Interviewer: The target is small ribosomal subunit protein uS8 from Methylacidiphilum infernorum: MITDPIADFCSAIQNAAYAKKKEIKVPYSFLKERIAQVMLHEGYLEKIEKIEVRKNIFELKVVLKEPALITKIKRISKPGLRQYVGYKEIPNILRGLGICILSTSRGIMAGHRAKRMKLGGELLLAIY

The starting minibinder is: MSVLEKAEFLGELYNPGNLKHILEMAAQGRREKALHVARTSGIRPLSEDEVREAMRLVYEIVLQ

This is the structural model for those sequences.
């Protein structure tokens, strides 16, 4: 069985938005934090925070905006089937009201930023 | 101006999530909240003229 912590993260945020929860906490990772930073910068989140809950055990706290701005977070590239795109193939989500998030040679960033920088990469997820 | 052209112009002022926030507040009839977000969430500091134009376009989209 292949685990996918990023898919779990996507589901947790999507479920929280549907349930109109103000915040969630998930097990911490650098990749989750980088993804959340993009979401925050793009205006989908109110706040994020790394919290030490026990010695050397961290959680990532994600505070959602009111009203919920996220309908769905679709996991695209998966551990069992990685998906890569060139910059010309970066999709446009909801005609610009959504984003996709890529892992590029220059870091984790929104698809529209990667496109402006002419960077392709691994297409991690899309926000609707 | 078409809906797409209005969205493209607004995209020059706001990141996608912030624009969605403004549109959603406007669509829900929460005019003062929508205006507050429009004033505070620009990609850069926006003039009152820019905010006024942005809100005009937002309501043209919402009221179609």
């Amino acid at each position: 069985m292949i685990t996918d912590p990023i898919a779990d993260f996507c589901s947790a945020i999507q479920n929280a938005a549907y349930a109109k929860k103000k915040e969630i906490k998930v097990p911490y990772s650098f990749l989750k934090e980088r993804i959340a930073q993009v979401m925050l910068h793009e205006g989908y989140l109110e706040k994020i925070e790394k919290i030490e809950v026990r010695k050397n055990i961290f959680e990532l706290k994600v505070v959602l905006k009111e009203p919920a701005l996220i309908t769905k977070i679709k996991r695209i590239s998966k551990p069992g089937l990685r998906q890569y795109v060139g910059y010309k193939e970066i999709p446009n989500i909801l005609r610009g009201l959504g984003i996709c998030i890529l892992s590029t040679s220059r870091g984790i960033m929104a698809g529209h930023r990667a496109k402006r920088m002419k960077l392709g990469g691994e297409l991690l997820l899309a926000i609707y | 101006m078409s809906v797409l052209e209005k969205a493209e112009f607004l995209g020059e002022l706001y990141n996608p999530g912030n624009l969605k926030h403004i549109l959603e507040m406007a669509a829900q009839g929460r005019r003062e909240k929508a205006l507050h977000v429009a004033r505070t969430s620009g990609i850069r500091p926006l003039s009152e003229d820019e905010v006024r134009e942005a809100m005009r376009l937002v309501y043209e989209i919402v009221l179609q």

Designer: Every structure and binding verdict here comes from computation rather than measurement.

Interviewer: With G17A+L23H+R30E in the binder, is binding tightened or loosened?

Designer: Greatly loosened, by prediction. Binder Gly17 makes a backbone hydrogen bond with target Glu42, Leu23 rests against target Leu97, and Arg30 forms a salt bridge with target Glu66. The variant has no reliable placement, and no swap can be blamed individually.

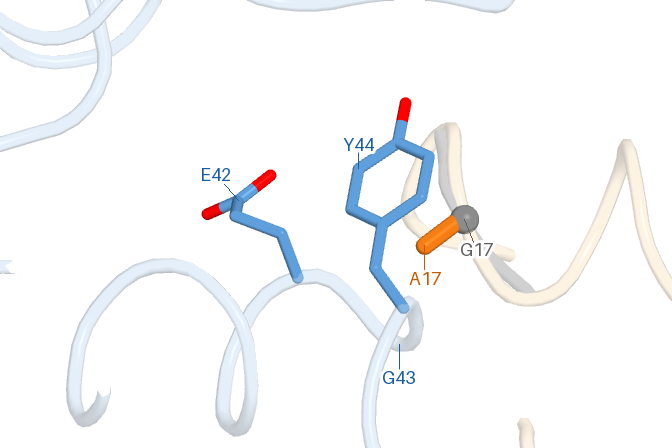
G17A is overlaid on the earlier pose near target Glu42, with the old residue gray, the new orange and target residues blue. Here and below, any dashes link polar atoms that lie close in one sampled model; the text follows the consensus of the predictions, so the two can differ.

Interviewer: Does A7L+N15T+L19I make the association less stable?

Designer: No, the modelled association is far more stable, and this becomes the working design. Binder Leu7 reaches target Leu97, where Ala7 has no lasting contact, and Ile19 keeps Leu19's contact there. Thr15 hydrogen-bonds to the target backbone at Glu42 instead of His41, while binder Asn18 loses its backbone bond to Glu42. Extra hydrophobic cover may help, but the swaps share the credit.

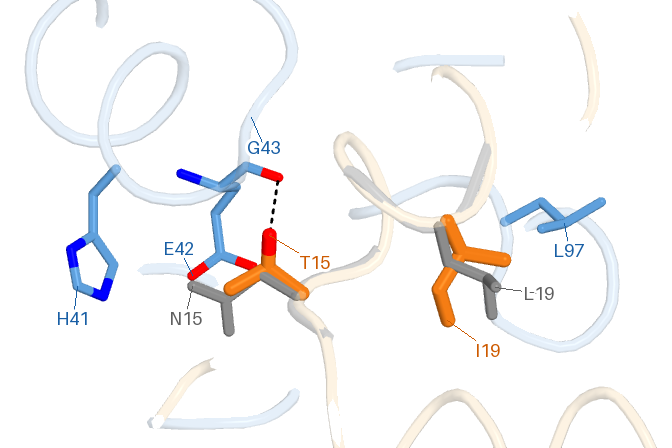
N15T and L19I appear with target His41, Glu42 and Leu97.

Interviewer: Is the L7Y+I19M+R30L variant a stronger binder?

Designer: No, it is predicted to be weaker. Binder Tyr7 and Met19 still meet target Leu97, and Tyr7 adds target Arg95, but Leu30 gives up the salt bridge. Touching another residue need not mean a better fit.

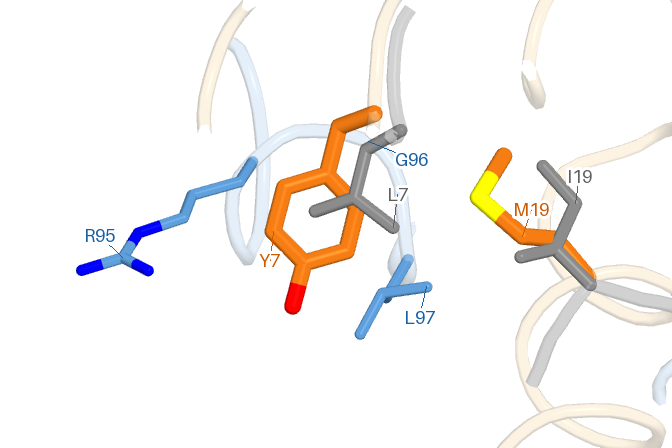
L7Y and I19M appear with target Arg95 and Leu97.

Interviewer: Does L23I improve or worsen binding?

Designer: Neither; the prediction is neutral, so binder Leu23 stays. Isoleucine only grazes target Leu97, while binder Pro16 picks up target His112. Close packing at position 23 seems dispensable.

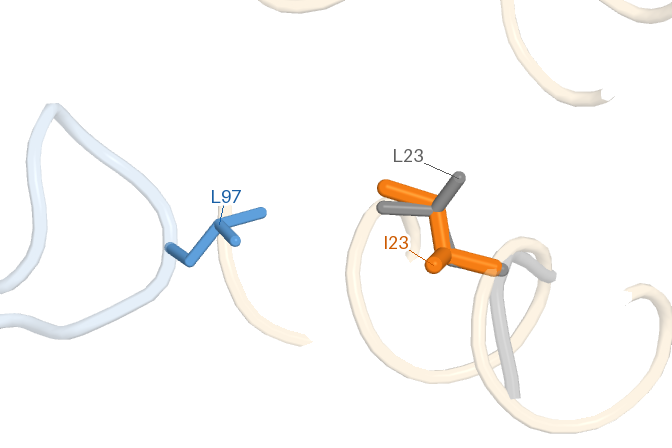
L23I appears beside target Leu97.

Interviewer: Does H21Y tighten or loosen binding?

Designer: It loosens the modelled binding. Binder His21 lies against target Lys65 and Leu69 and hydrogen-bonds to the backbone of target Glu66. Tyrosine keeps the packing without the bond, and binder Gln28 loses touch with target Pro67. The larger ring may fit less well.

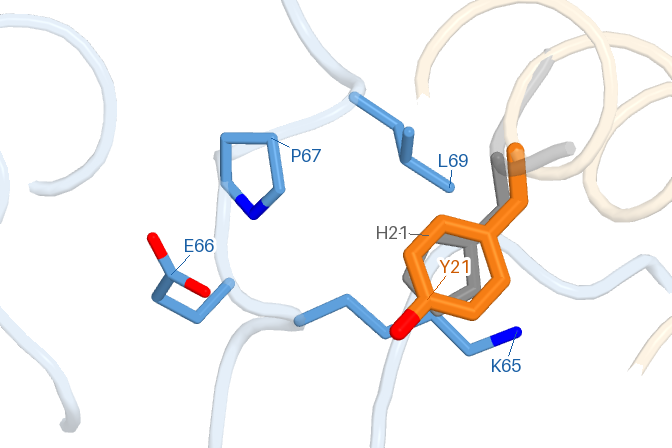
H21Y appears among target Lys65, Glu66, Pro67 and Leu69.

Interviewer: Does L4D destabilize the association?

Designer: No, computed stability rises, and the swap joins the working design. Binder Leu4 merely brushes target Arg95, whereas Asp4 forms a salt bridge with it. Binder Pro16 also gains contact with target His112. A negative side chain plausibly suits the positive arginine better than a greasy one.

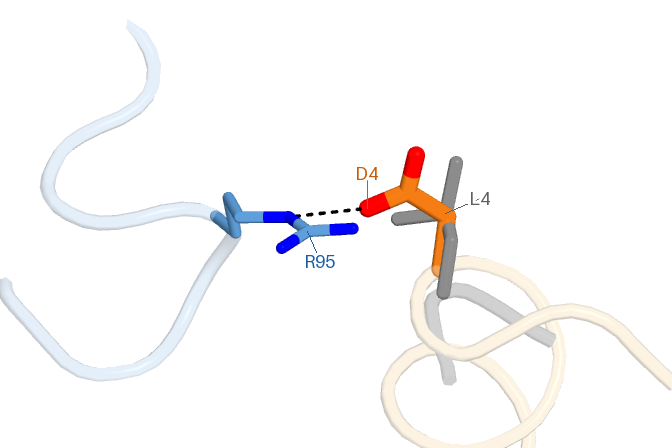
L4D appears beside target Arg95.

Interviewer: Is K20Y+H21E+K33Y a stronger binder?

Designer: No, it is predicted to be far weaker. In the working design, Lys20 hydrogen-bonds to the target backbone at Leu69 and Tyr128, His21 does so at Glu66, and Lys33 skims that glutamate. The variant has no dependable pose; losing those hydrogen-bond donors is a possible cause.

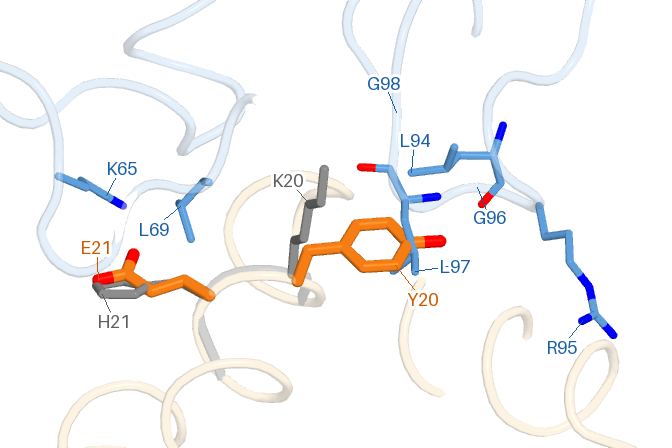
K20Y and H21E are overlaid on the earlier pose near target Lys65, Leu69 and Leu97.

Interviewer: Can you tell me whether N18Q+H21Y+R30E improves or worsens binding?

Designer: It worsens predicted binding greatly. Binder Gln18 lacks Asn18's hydrogen bond to target Lys65, and Glu30 loses the bridge to target Glu66, whose charge it now shares. Tyr21 keeps the backbone bond this time, but binder Lys20 and Gln28 stop packing against target Leu69 and Pro67, respectively.

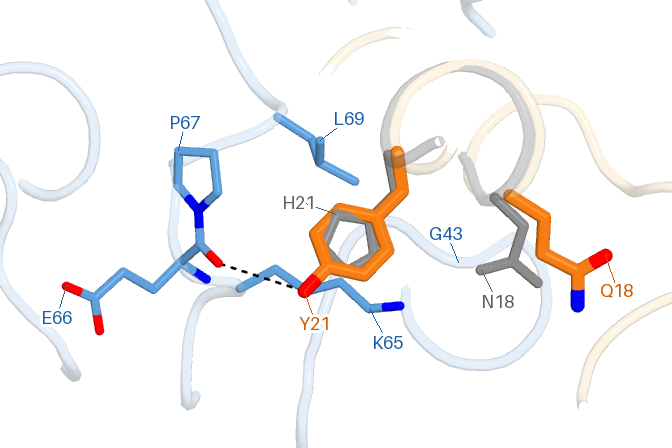
H21Y and N18Q appear with target Gly43, Lys65, Glu66 and Leu69.

Interviewer: With N18L+H21M+L23G, is binding tighter or looser?

Designer: Much looser in the prediction, with no trustworthy bound arrangement. Leucine and methionine cannot donate the side-chain hydrogen bonds that binder Asn18 and His21 can, and glycine has no side chain to lay against target Leu97. Any of these might matter.

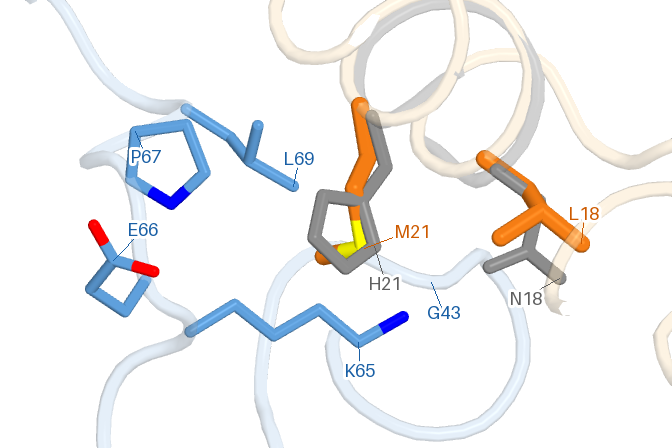
H21M and N18L are overlaid on the earlier pose near target Lys65, Glu66 and Leu69.

Interviewer: Does V3I+L13K+N18Q make the association less stable?

Designer: Yes, far less stable as modelled, and its geometry is uncertain. Beforehand, binder Val3 hardly reaches target Arg95, and Leu13 has no consistent target partner. That casts suspicion on losing Asn18's bond to target Lys65, though Lys13 could also disturb the binder's own fold.

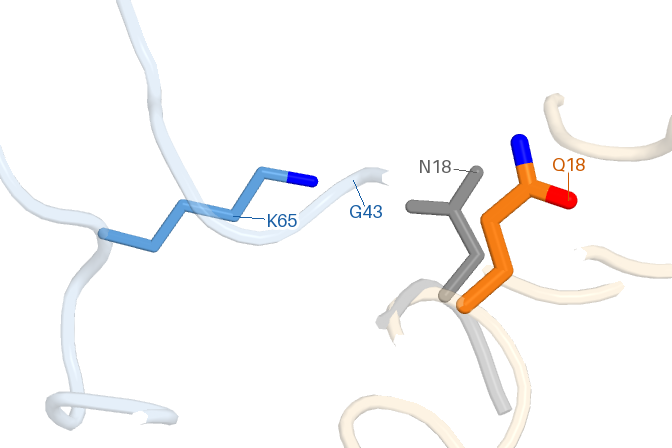
N18Q appears with target Gly43 and Lys65.

Interviewer: Does Q28F give a stronger binder?

Designer: No, it is expected to be far weaker. Binder Phe28 meets target Pro67 as Gln28 does, but binder Leu7 loses target Leu97, and His21 loses both target Lys65 and its bond to target Glu66. The bulky ring may shift how the whole binder sits.

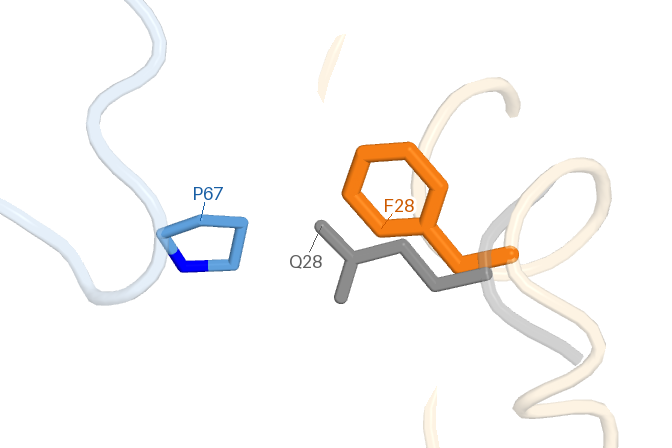
Q28F appears beside target Pro67.

Interviewer: Is binding improved or worsened by V3E+G17W+H21F?

Designer: Sharply worsened, the prediction says, and no convincing pose emerges. Tryptophan may crowd the spot where binder Gly17 bonds to the backbone of target Glu42, and phenylalanine lacks His21's hydrogen-bonding nitrogens. The effect of Glu3 cannot be separated out.

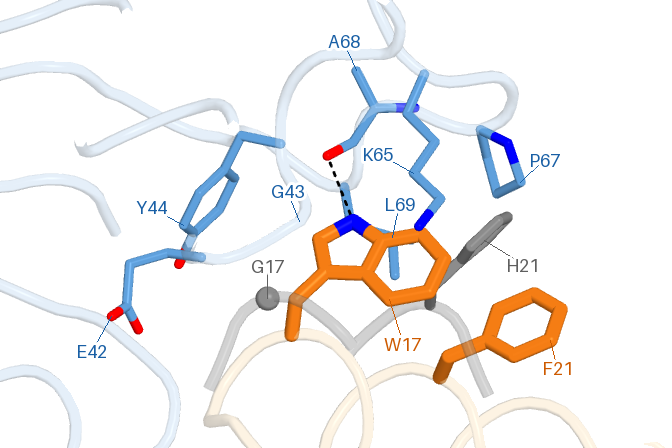
G17W and H21F appear with target Glu42, Tyr44, Lys65 and Leu69.

Interviewer: With V3I+I19V+K20G, does binding tighten or loosen?

Designer: Computed binding loosens greatly, leaving the new contacts uncertain. Two swaps are conservative, whereas glycine removes the binder's Lys20 side chain, which reaches target Leu69 and Tyr128, and may weaken its helix. That makes K20G the likeliest cause, without isolating it.

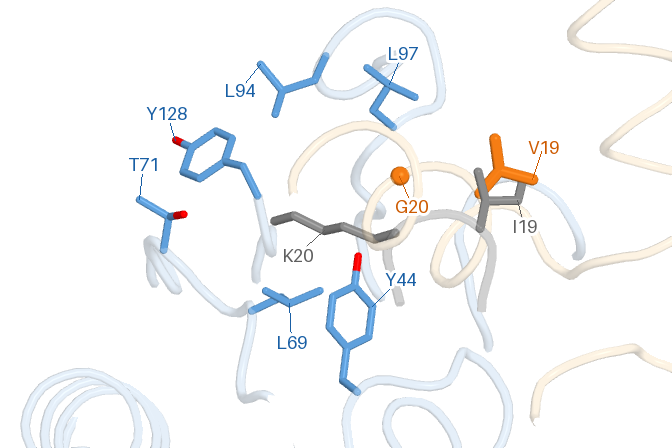
K20G and I19V appear with target Leu69, Leu97 and Tyr128.

Interviewer: With binder Asp4 now present, does H21Y make the association less stable?

Designer: Yes, predicted stability falls again. Binder Tyr21 keeps histidine's packing but drops its bond to target Glu66, and binder Gln28 again parts from target Pro67.

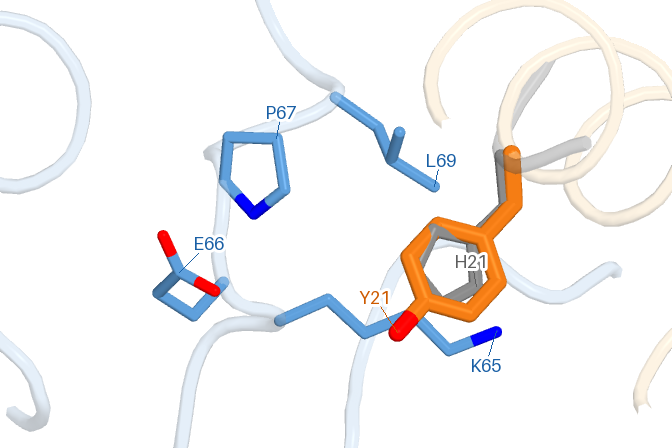
H21Y appears with target Lys65, Glu66, Pro67 and Leu69.

Interviewer: Is the R30L variant a stronger binder?

Designer: No, it is predicted to bind about as well, so binder Arg30 stays. Leucine trades the salt bridge with target Glu66 for contact with target Pro67, while binder Lys33 gains a hydrogen bond to Glu66's backbone. The bridge looks replaceable, hinting that the setback with L7Y+I19M+R30L involves the other swaps.

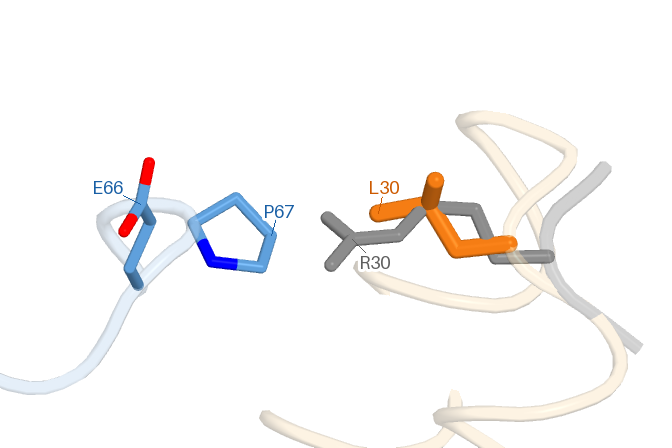
R30L appears with target Glu66 and Pro67.

Interviewer: Can you tell me whether I19A improves or worsens binding?

Designer: Neither; modelled binding is similar, and binder Ile19 stays. Alanine scarcely reaches target Leu97, but binder Lys20 now leans on that residue, perhaps compensating.

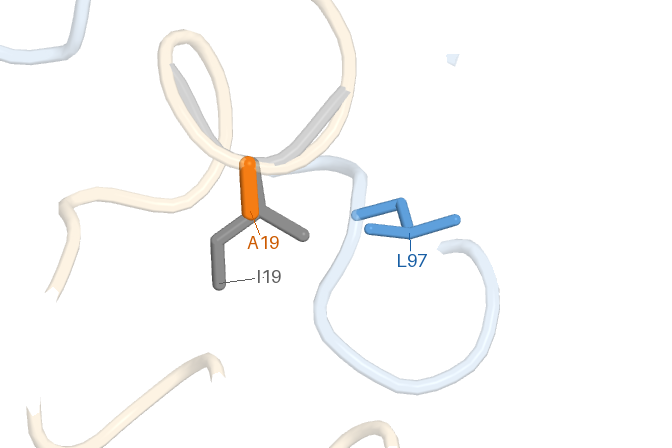
I19A appears beside target Leu97.

Interviewer: Which design is best overall?

Designer: The one carrying L4D+A7L+N15T+L19I, with a confidently modelled interface and far better predicted binding than the start: MSVDEKLEFLGELYTPGNIKHILEMAAQGRREKALHVARTSGIRPLSEDEVREAMRLVYEIVLQ

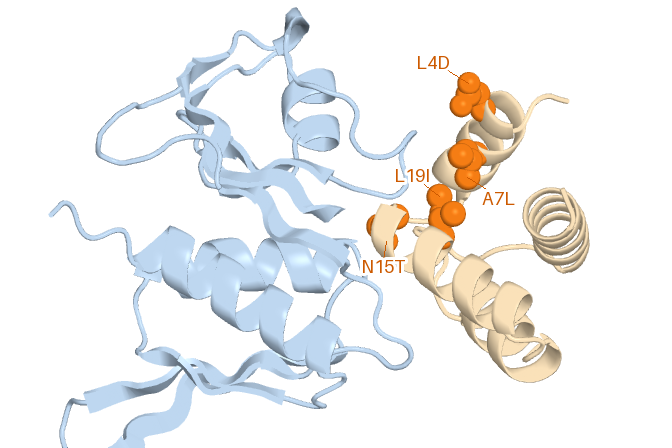
The whole complex shows the target in pale blue, the binder in pale orange and the changed side chains as orange spheres.

Interviewer: What does this target want from a binder?

Designer: The predictions favor an acidic side chain at binder position 4, facing target Arg95, and hydrophobic cover for target Leu97 from binder Leu7, Pro16, Ile19 and Leu23. Leu7, Thr15 and Ile19 are supported only as a group. Binder positions 19, 23 and 30 have some latitude, tolerating alanine, isoleucine and leucine, respectively.

They also favor keeping the hydrogen bonds: binder Thr15 and Gly17 to target Glu42, Asn18 to target Lys65, Lys20 to target Leu69 and Tyr128, and His21 to target Glu66. Binder Glu24, Met25 and Gln28 complete the interface around target Pro67.

They disfavor tyrosine at binder position 21 and especially phenylalanine at 28. Every variant replacing binder Gly17, Asn18 or Lys20 also fares far worse, though always alongside other swaps, so the cautious choice is to keep position 17 tiny, 18 a short amide and 20 a long hydrogen-bond donor.